# Fitting a minibinder to a DUF302 protein

The binder covers a largely helical surface on the DUF302 domain-containing protein of Mesorhizobium soli, where charged side chains surround a leucine and a histidine, with loops and strands at the margins. All binding effects described here are estimated from computed structures, and none has been tested in the laboratory.

Target sequence: MSALTEAKTFTGTKLVYQADLPFDEVLRRFHAQVGHADIPTLARLAVETPDEQAYAREIEARFVGKSGFMLFSEIDHGGWIARFGIRRHAIRLIYGNPLIAITMIREDISAGLFVPVEMLVLDTPDGGTTLSYVQPSSLIAMDRENSALRTAAEALDAKVAALVSTILDS

Starting binder, a helical design of 85 residues: MTLEELLRRDSGELLEELEEARDNAPSDEAREAARDLLNEVYYLATRAEQKGYDSMEEYALEALADGKLSMDAFEEAYEEFEEYQ

A model of the two together, with the target as the first chain:
């Protein structure tokens, strides 16, 4: 028998940053700060490496950028919404790092609902760009009862904020 | 090789070469230079593909002319990479 076992309302914190930079330049700066994941290879490394240290070395060597993150995928909303008459640049970036994610997942496997993280890059009418995302800890550690989980999620908050600061200050 | 020649190359082949250069780099500095150029090429290749351009060069020239992109970081990354070749 299957049933709904929990419905929980919570407060997320959405952060929006304004950049006085063109859309493409913000994207270029993001790409400069991250590695670029190859998902089939990540899956093979998880099985083929002999231990956790070997896995971490391969991930760091191949896929971890200066920010500590890798890009997993992009959803180019701007590309398809043009069919509906909307002329805007909008890309959802899905990024993270398994070596960071494991610090939360080992405390609560349900954290896997909220990693990898994401942000939306959106053009603005004045020729600038916004970067927006929901603060990871507001999703991952919403209950605040697991202090190790909350500490790891807040460390992720800081890494995301640092990435955004680097993009805006480059 | 000139920057223009680099931008006209097949992006898949160029990405593979840069990944090999990073993985086989003889020093941390050479590895960082390869990684920096690799990331710039990933950006150009990704945008060119998303927008349906025939090449990274076509995208880059149009974006530069429109004021949407500065190539300074790309040129710096390319020059640093070339110093280790």
């Amino acid at each position: 028998m299957s049933a709904l076992t929990e419905a929980k309302t919570f407060t997320g914190t959405k952060l929006v940053y304004q950049a006085d930079l063109p859309f493409d330049e913000v994207l270029r700066r993001f790409h400069a700060q991250v590695g670029h994941a190859d998902i089939p290879t990540l899956a093979r490394l998880a099985v083929e490496t002999p231990d956790e240290q070997a896995y971490a070395r391969e991930i760091e060597a191949r896929f971890v950028g200066k920010s500590g993150f890798m890009l997993f995928s992009e959803i180019d909303h701007g590309g398809w919404i043009a069919r509906f008459g909307i002329r805007r640049h909008a890309i959802r970036l899905i990024y993270g790092n398994p070596l960071i994610a494991i610090t939360m997942i080992r405390e609560d496997i349900s954290a896997g609902l909220f990693v990898p993280v994401e942000m939306l890059v959106l053009d603005t009418p004045d020729g600038g760009t916004t970067l927006s995302y929901v603060q990871p800890s507001s999703l991952i550690a919403m209950d605040r009862e697991n202090s190790a989980l909350r500490t790891a999620a807040e460390a992720l908050d800081a890494k995301v904020a640092a990435l955004v600061s680097t993009i805006l200050d480059s | 090789m000139t920057l223009e020649e680099l931008l006209r190359r097949d992006s898949g082949e160029l990405l593979e070469e840069l990944e090999e250069a990073r993985d086989n780099a003889p020093s941390d500095e050479a590895r960082e230079a390869a990684r920096d150029l690799l990331n710039e090429v990933y950006y150009l290749a990704t945008r060119a593909e998303q927008k349906g351009y025939d090449s990274m060069e076509e995208y880059a020239l149009e974006a530069l002319a429109d004021g949407k992109l500065s190539m300074d970081a790309f040129e710096e990354a390319y020059e640093e990479f070339e110093e280790y070749q």

Each mutant is made from, and compared with, the current lead, meaning the best design so far. Every replacement is in the binder.

## Leucine in place of Gln50

Q: Gln50, on binder helix 3, hydrogen-bonds to target Glu74. How does predicted affinity change with leucine there?

A: Predicted affinity falls sharply. Leucine only grazes target Glu74, Asp76 and Ile91. It cannot donate the hydrogen bond, and probably suits this acidic patch poorly.

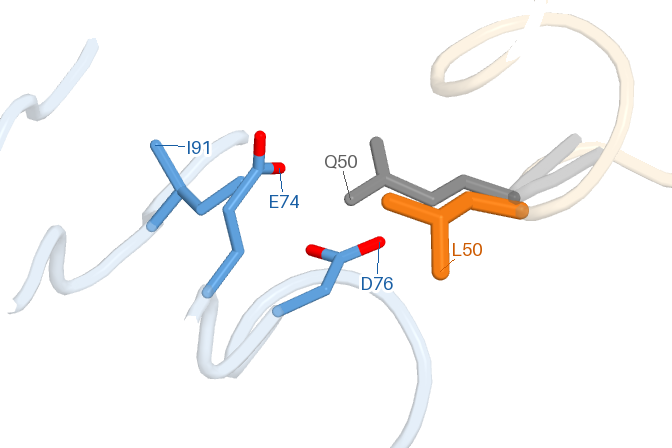
Leucine in place of Gln50 near target Glu74, Asp76 and Ile91, with the old side chain gray, the new one orange and target residues blue. These views use one predicted model apiece and draw its polar contacts as dashes; a bond that most other predictions lack is treated as absent in the text.

## Aspartate in place of Tyr43

Q: Tyr43, on binder helix 3, rests against target Asp24, Leu27, Arg28 and His31 and hydrogen-bonds to the Asp24 backbone. Is aspartate likely to hurt the interaction?

A: Yes, it is predicted to hurt badly, and the binder can no longer be placed reliably. Aspartate probably leaves the ring's space empty while bringing negative charge near target Asp24.

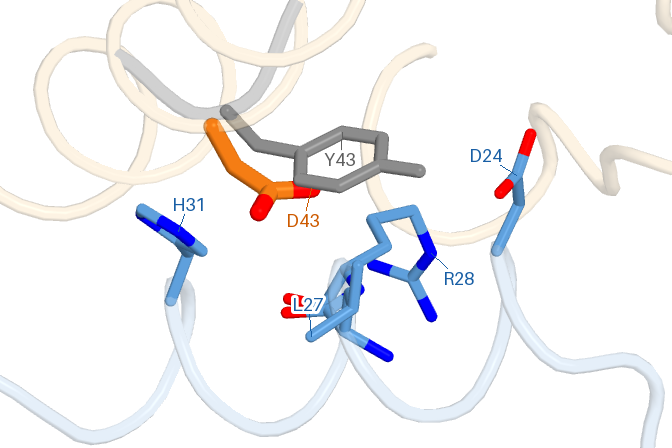
Aspartate in place of Tyr43, overlaid on the earlier design's pose, with target Asp24, Leu27, Arg28 and His31.

## Tyrosine in place of Arg31

Q: Arg31, on binder helix 3, touches target Ala61 and hydrogen-bonds to its backbone. With tyrosine swapped in, does the binder hold on any differently?

A: Not really; predicted binding is about the same, and the current lead stays. Tyrosine keeps the backbone bond, and binder Arg35 now meets target Lys66, perhaps offsetting the lost packing against Ala61.

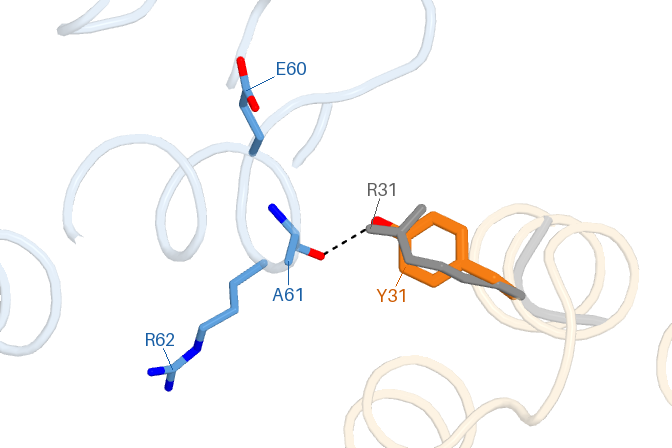
Tyrosine in place of Arg31, with target Glu60, Ala61 and Arg62.

## Glutamate in place of Arg22

Q: Arg22, on binder helix 2, lies against target Arg62 and hydrogen-bonds to its backbone. Is glutamate harmful or helpful to the complex?

A: Very harmful, by prediction. Glutamate makes no lasting target contact. Binder Arg35 gains bonds to the backbone of target Ala61 and Val64, but binder Asn39 loses its bond to target Val34, and binder Leu69 leaves target Arg28. The charge reversal may shift how the binder sits.

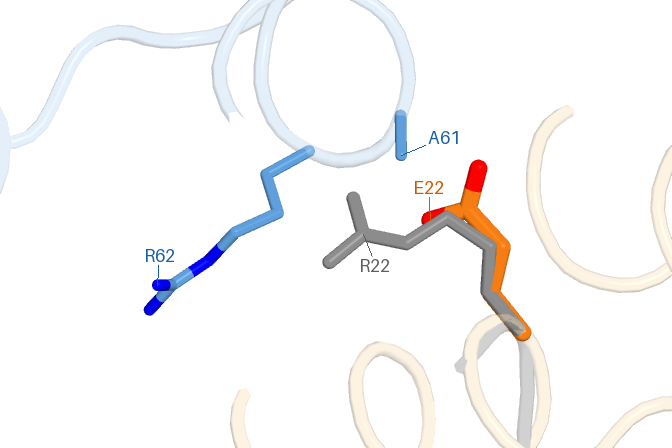
Glutamate in place of Arg22, with target Ala61 and Arg62.

## Proline in place of Lys68

Q: Lys68, in a binder loop, only brushes target Pro22, Asp24 and Glu25. Does proline push affinity up or down?

A: Down, as modelled. Proline settles against target Pro22, but binder Leu69 loses target Arg28, and binder Tyr43 trades packing against target Asp24 for a hydrogen bond. Proline's rigid backbone may hold the loop in a less suitable shape.

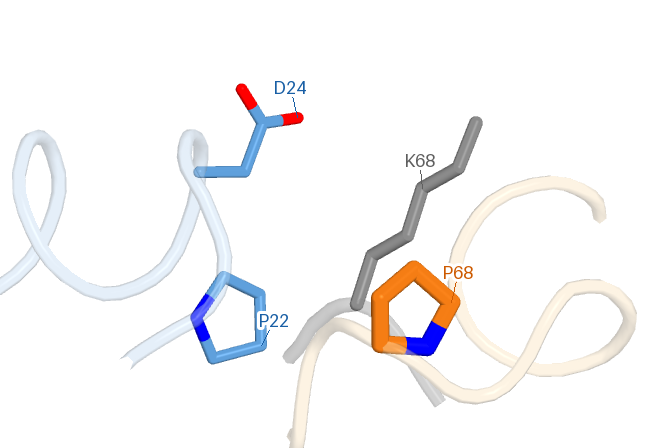
Proline in place of Lys68, with target Pro22 and Asp24.

## Glutamine in place of Tyr43

Q: Binder Tyr43 still spans target Asp24, Leu27, Arg28 and His31. Would you keep or drop a mutant with glutamine there?

A: Drop it; predicted binding suffers greatly. Again no dependable binding arrangement emerges. Since glutamine is neutral, loss of the broad ring is a likelier common cause than aspartate's charge.

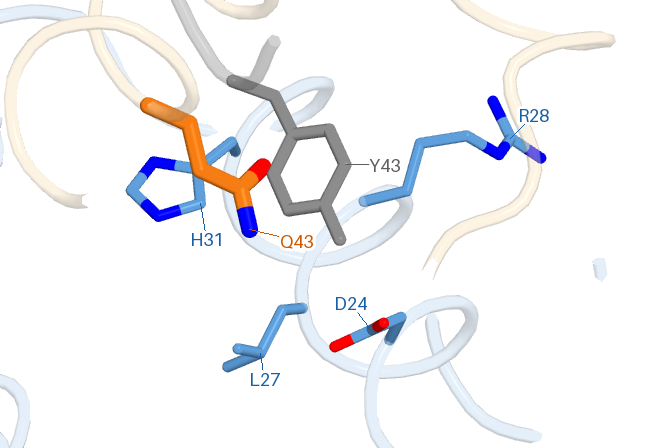
Glutamine in place of Tyr43, with target Asp24, Leu27, Arg28 and His31.

## Glutamine in place of Lys68

Q: Binder Lys68 sits loosely beside target Pro22, Asp24 and Glu25. What happens to predicted affinity with glutamine in this loop position?

A: Predicted affinity rises, and this mutant becomes the current lead. Gln68 nestles against target Asp24 and forms a backbone-to-backbone hydrogen bond with target Glu25, while binder Arg47 reaches target Phe23. Although lysine looks a natural partner for acidic neighbors, the shorter, neutral glutamine seems to let the loop approach more closely.

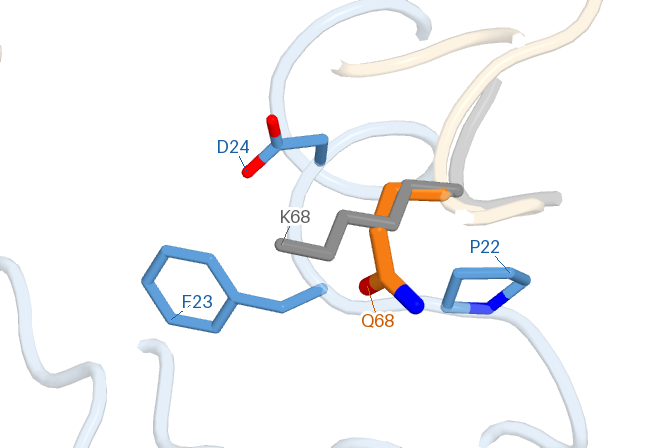
Glutamine in place of Lys68, with target Pro22, Phe23 and Asp24.

## Glutamate in place of Asp23, serine in place of Gln50

Q: Asp23, on binder helix 2, skims target Ala61, while binder Gln50 bonds to target Glu74 and touches Asp76. Are glutamate at 23 and serine at 50 likely to hurt?

A: Yes, the predicted damage is large. Glu23 finds no stable partner, and Ser50 hardly reaches target Asp76. Binder Arg47 gains a salt bridge to target Asp76 but leaves Phe23, and binder Arg31 loses target Ala61. Serine is probably too short to reach Glu74, though the two replacements' effects cannot be separated.

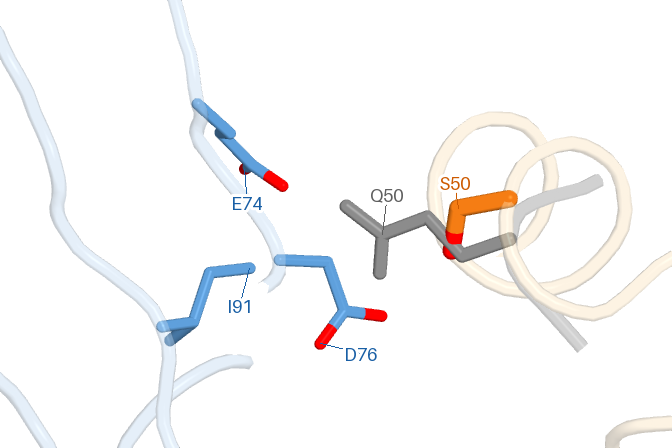
Serine in place of Gln50, with target Glu74, Asp76 and Ile91.

## Phenylalanine in place of Tyr43, leucine in place of Tyr78

Q: Binder Tyr43 covers its target patch and bonds to the Asp24 backbone; Tyr78, on binder helix 5, has no regular target contact. With phenylalanine at 43 and leucine at 78, does the binder hold on differently?

A: Yes, it is predicted to hold on better, and both replacements enter the current lead. Phe43 keeps the ring's contacts with target Asp24, Leu27, Arg28 and His31, so the hydroxyl appears dispensable. Leu78 stays out of the interface. Binder Arg47 adds packing against target Asp24, while binder Arg31 loses target Ala61 and Gln68 loses its bond to target Glu25. Neither replacement can be credited alone.

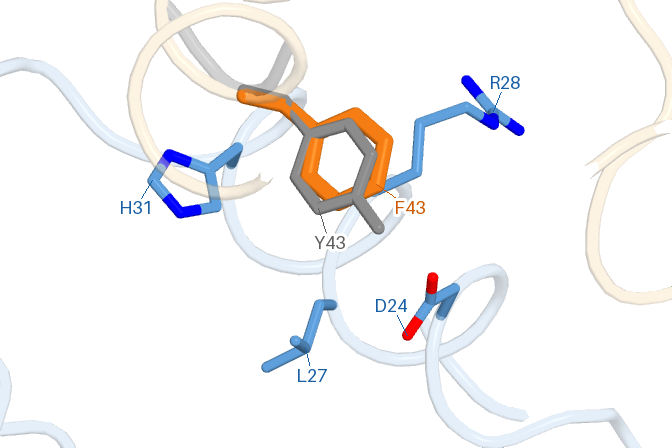
Phenylalanine in place of Tyr43, with target Asp24, Leu27, Arg28 and His31.

## Methionine in place of Glu40, asparagine in place of Gln68

Q: Glu40, on binder helix 3, lies against target Arg28 in a salt bridge; binder Gln68 now only skirts target Pro22 through Glu25. Are methionine at 40 and asparagine at 68 harmful or helpful?

A: Strongly harmful to the modelled complex. Both new side chains make only faint contact, although binder Phe74 now meets target Arg28. Losing the salt bridge is a plausible cause, but the shorter amide at 68 may contribute.

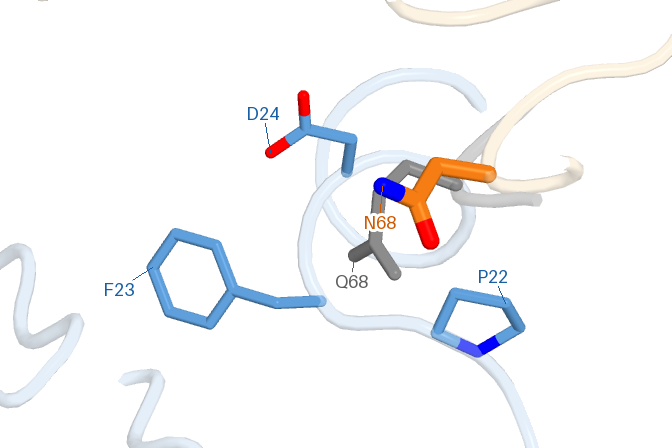
Asparagine in place of Gln68, with target Pro22, Phe23 and Asp24.

## Leucine in place of Phe43

Q: Binder Phe43 presses against target Asp24, Leu27, Arg28 and His31. In your view, does leucine move affinity up or down?

A: Down, by prediction. Leucine retains Leu27, Arg28 and His31, but both it and binder Arg47 lose packing against Asp24. New contacts from binder Tyr59 and Gln68 do not make up the difference. A smaller hydrophobic side chain seems to do only part of a flat ring's job.

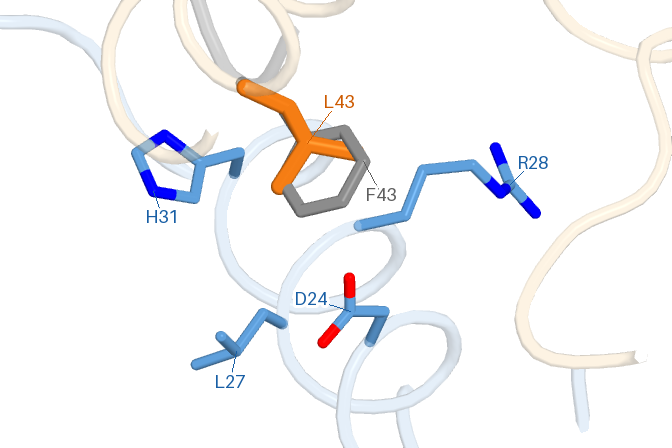
Leucine in place of Phe43, with target Asp24, Leu27, Arg28 and His31.

## Asparagine in place of Arg47

Q: Arg47, on binder helix 3, lies along target Phe23, Asp24 and Leu27 and forms a salt bridge with Asp24. Would you keep asparagine there or drop it?

A: Drop it; computed binding weakens. Asparagine scarcely reaches Asp24 and Leu27, and binder Gln50 loses target Asp76. Arginine's length and positive charge probably both matter.

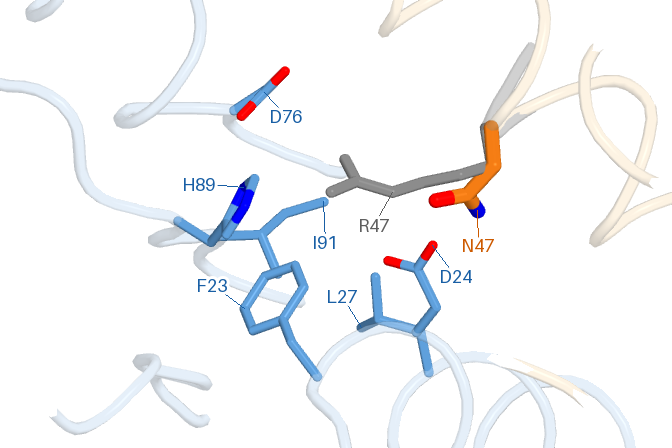
Asparagine in place of Arg47, with target residues including Phe23, Asp24, Leu27 and Asp76.

## Glutamine in place of Glu62

Q: Glu62, on binder helix 4, has no persistent target contact. How does predicted affinity respond to glutamine there?

A: Predicted affinity rises, making this mutant the current lead. Gln62 has no persistent contact either, but binder Gln68 now bonds to the backbone of target Asp24 and Glu25, and binder Ala73 meets target Arg28. The effect looks indirect: removing a negative charge may ease the approach to this acidic stretch.

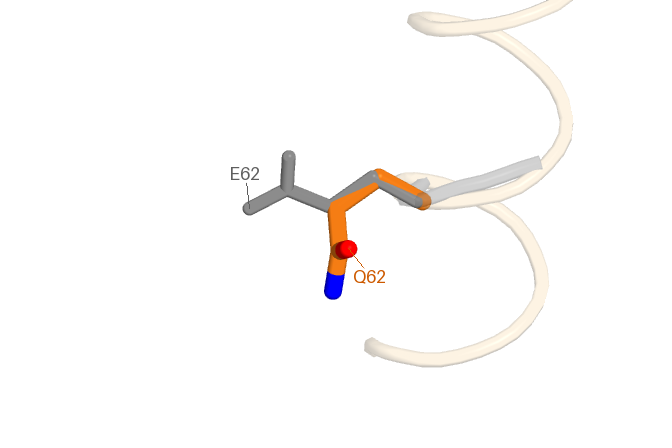
Glutamine in place of Glu62, with no target residue near enough to draw.

## Leucine in place of Arg22

Q: Binder Arg22 still touches target Arg62 and bonds to its backbone. Is leucine likely to hurt the interaction?

A: No, the predicted interaction stays about the same, and the current lead is retained. Leucine only brushes target Ala61 and Arg62, while binder Arg35 bonds to the target Ala61 backbone and binder Asn39 engages target His31. Arginine's contacts thus seem replaceable, suggesting that glutamate's earlier penalty came from its negative charge.

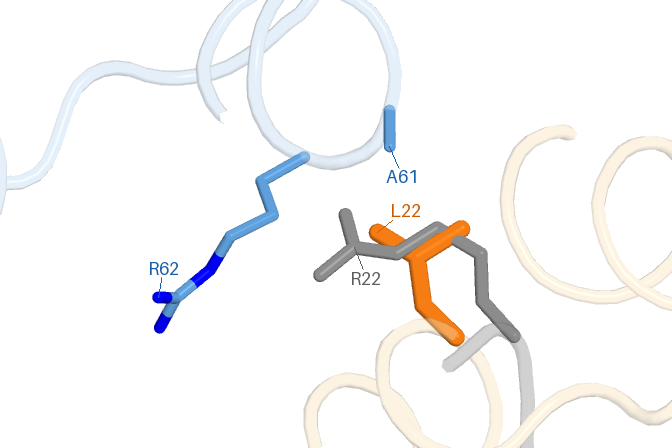
Leucine in place of Arg22, with target Ala61 and Arg62.

## Tyrosine in place of Arg47, glutamine in place of Ala73

Q: Binder Arg47 pairs with target Asp24 and touches Phe23 and Leu27; Ala73, on binder helix 5, touches target Arg28. With tyrosine at 47 and glutamine at 73, does the binder hold on differently?

A: Yes, its predicted hold is much weaker, so neither is kept. Tyr47 contacts target Leu27, His31 and Ile91 and hydrogen-bonds to His31 and Glu74, while Gln73 still touches Arg28. However, the Asp24 salt bridge disappears, binder Gln50 and Gln68 lose their bonds to target Glu74 and Asp24, and binder Glu40 loses packing against Arg28. The new contacts apparently cannot repay these losses, though neither replacement is tested alone.

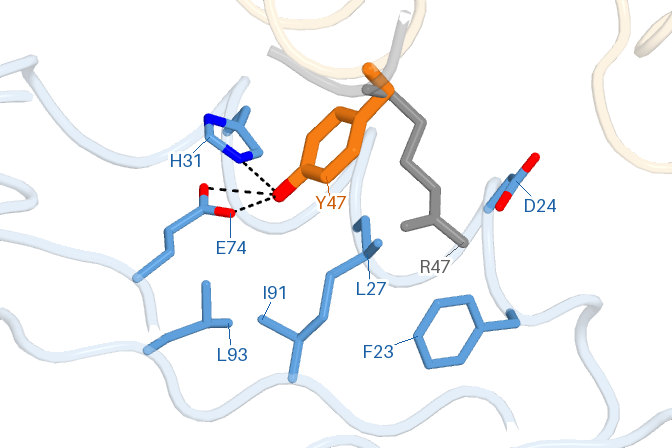
Tyrosine in place of Arg47, with target residues including Asp24, Leu27, His31, Glu74 and Ile91.

## What this target wants from a binder

The best design carries phenylalanine in place of Tyr43, glutamine in place of both Glu62 and Lys68, and leucine in place of Tyr78. It is predicted to bind far better than the start, with a confidently modelled interface.

Final sequence: MTLEELLRRDSGELLEELEEARDNAPSDEAREAARDLLNEVYFLATRAEQKGYDSMEEYALQALADGQLSMDAFEEALEEFEEYQ

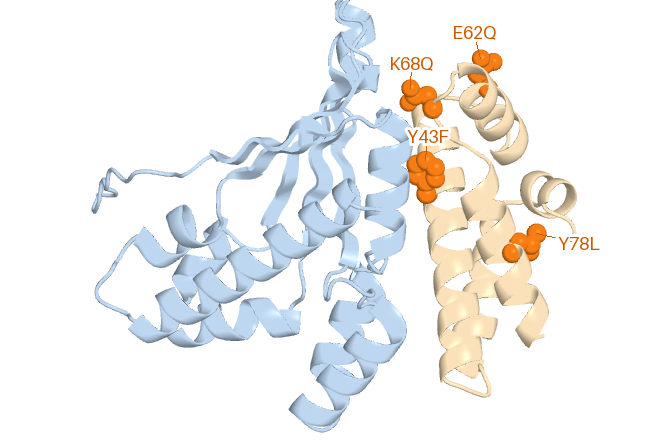
The final complex, with the target pale blue, the binder pale orange and side chains that differ from the start as orange spheres.

The predictions favor an interface built on binder helix 3: an aromatic ring at 43 across target Asp24, Leu27, Arg28 and His31, arginine at 47 paired with target Asp24, and glutamine at 50 reaching target Glu74. Glutamate at 40 opposite target Arg28 also looks worth keeping, though that evidence comes from a double replacement. Binder Asp36, Asn39, Tyr42, Tyr59, Leu69 and Phe74 add contacts whose importance is untested.

Beyond that helix, the predictions favor glutamine at binder loop position 68 and neutral glutamine over glutamate at 62. They tolerate leucine at 22 and, back on helix 3, tyrosine at 31. They disfavor glutamate at 22, proline at 68, nonaromatic side chains at 43 (especially polar ones), and replacements that give up the polar pairings at 47 and 50.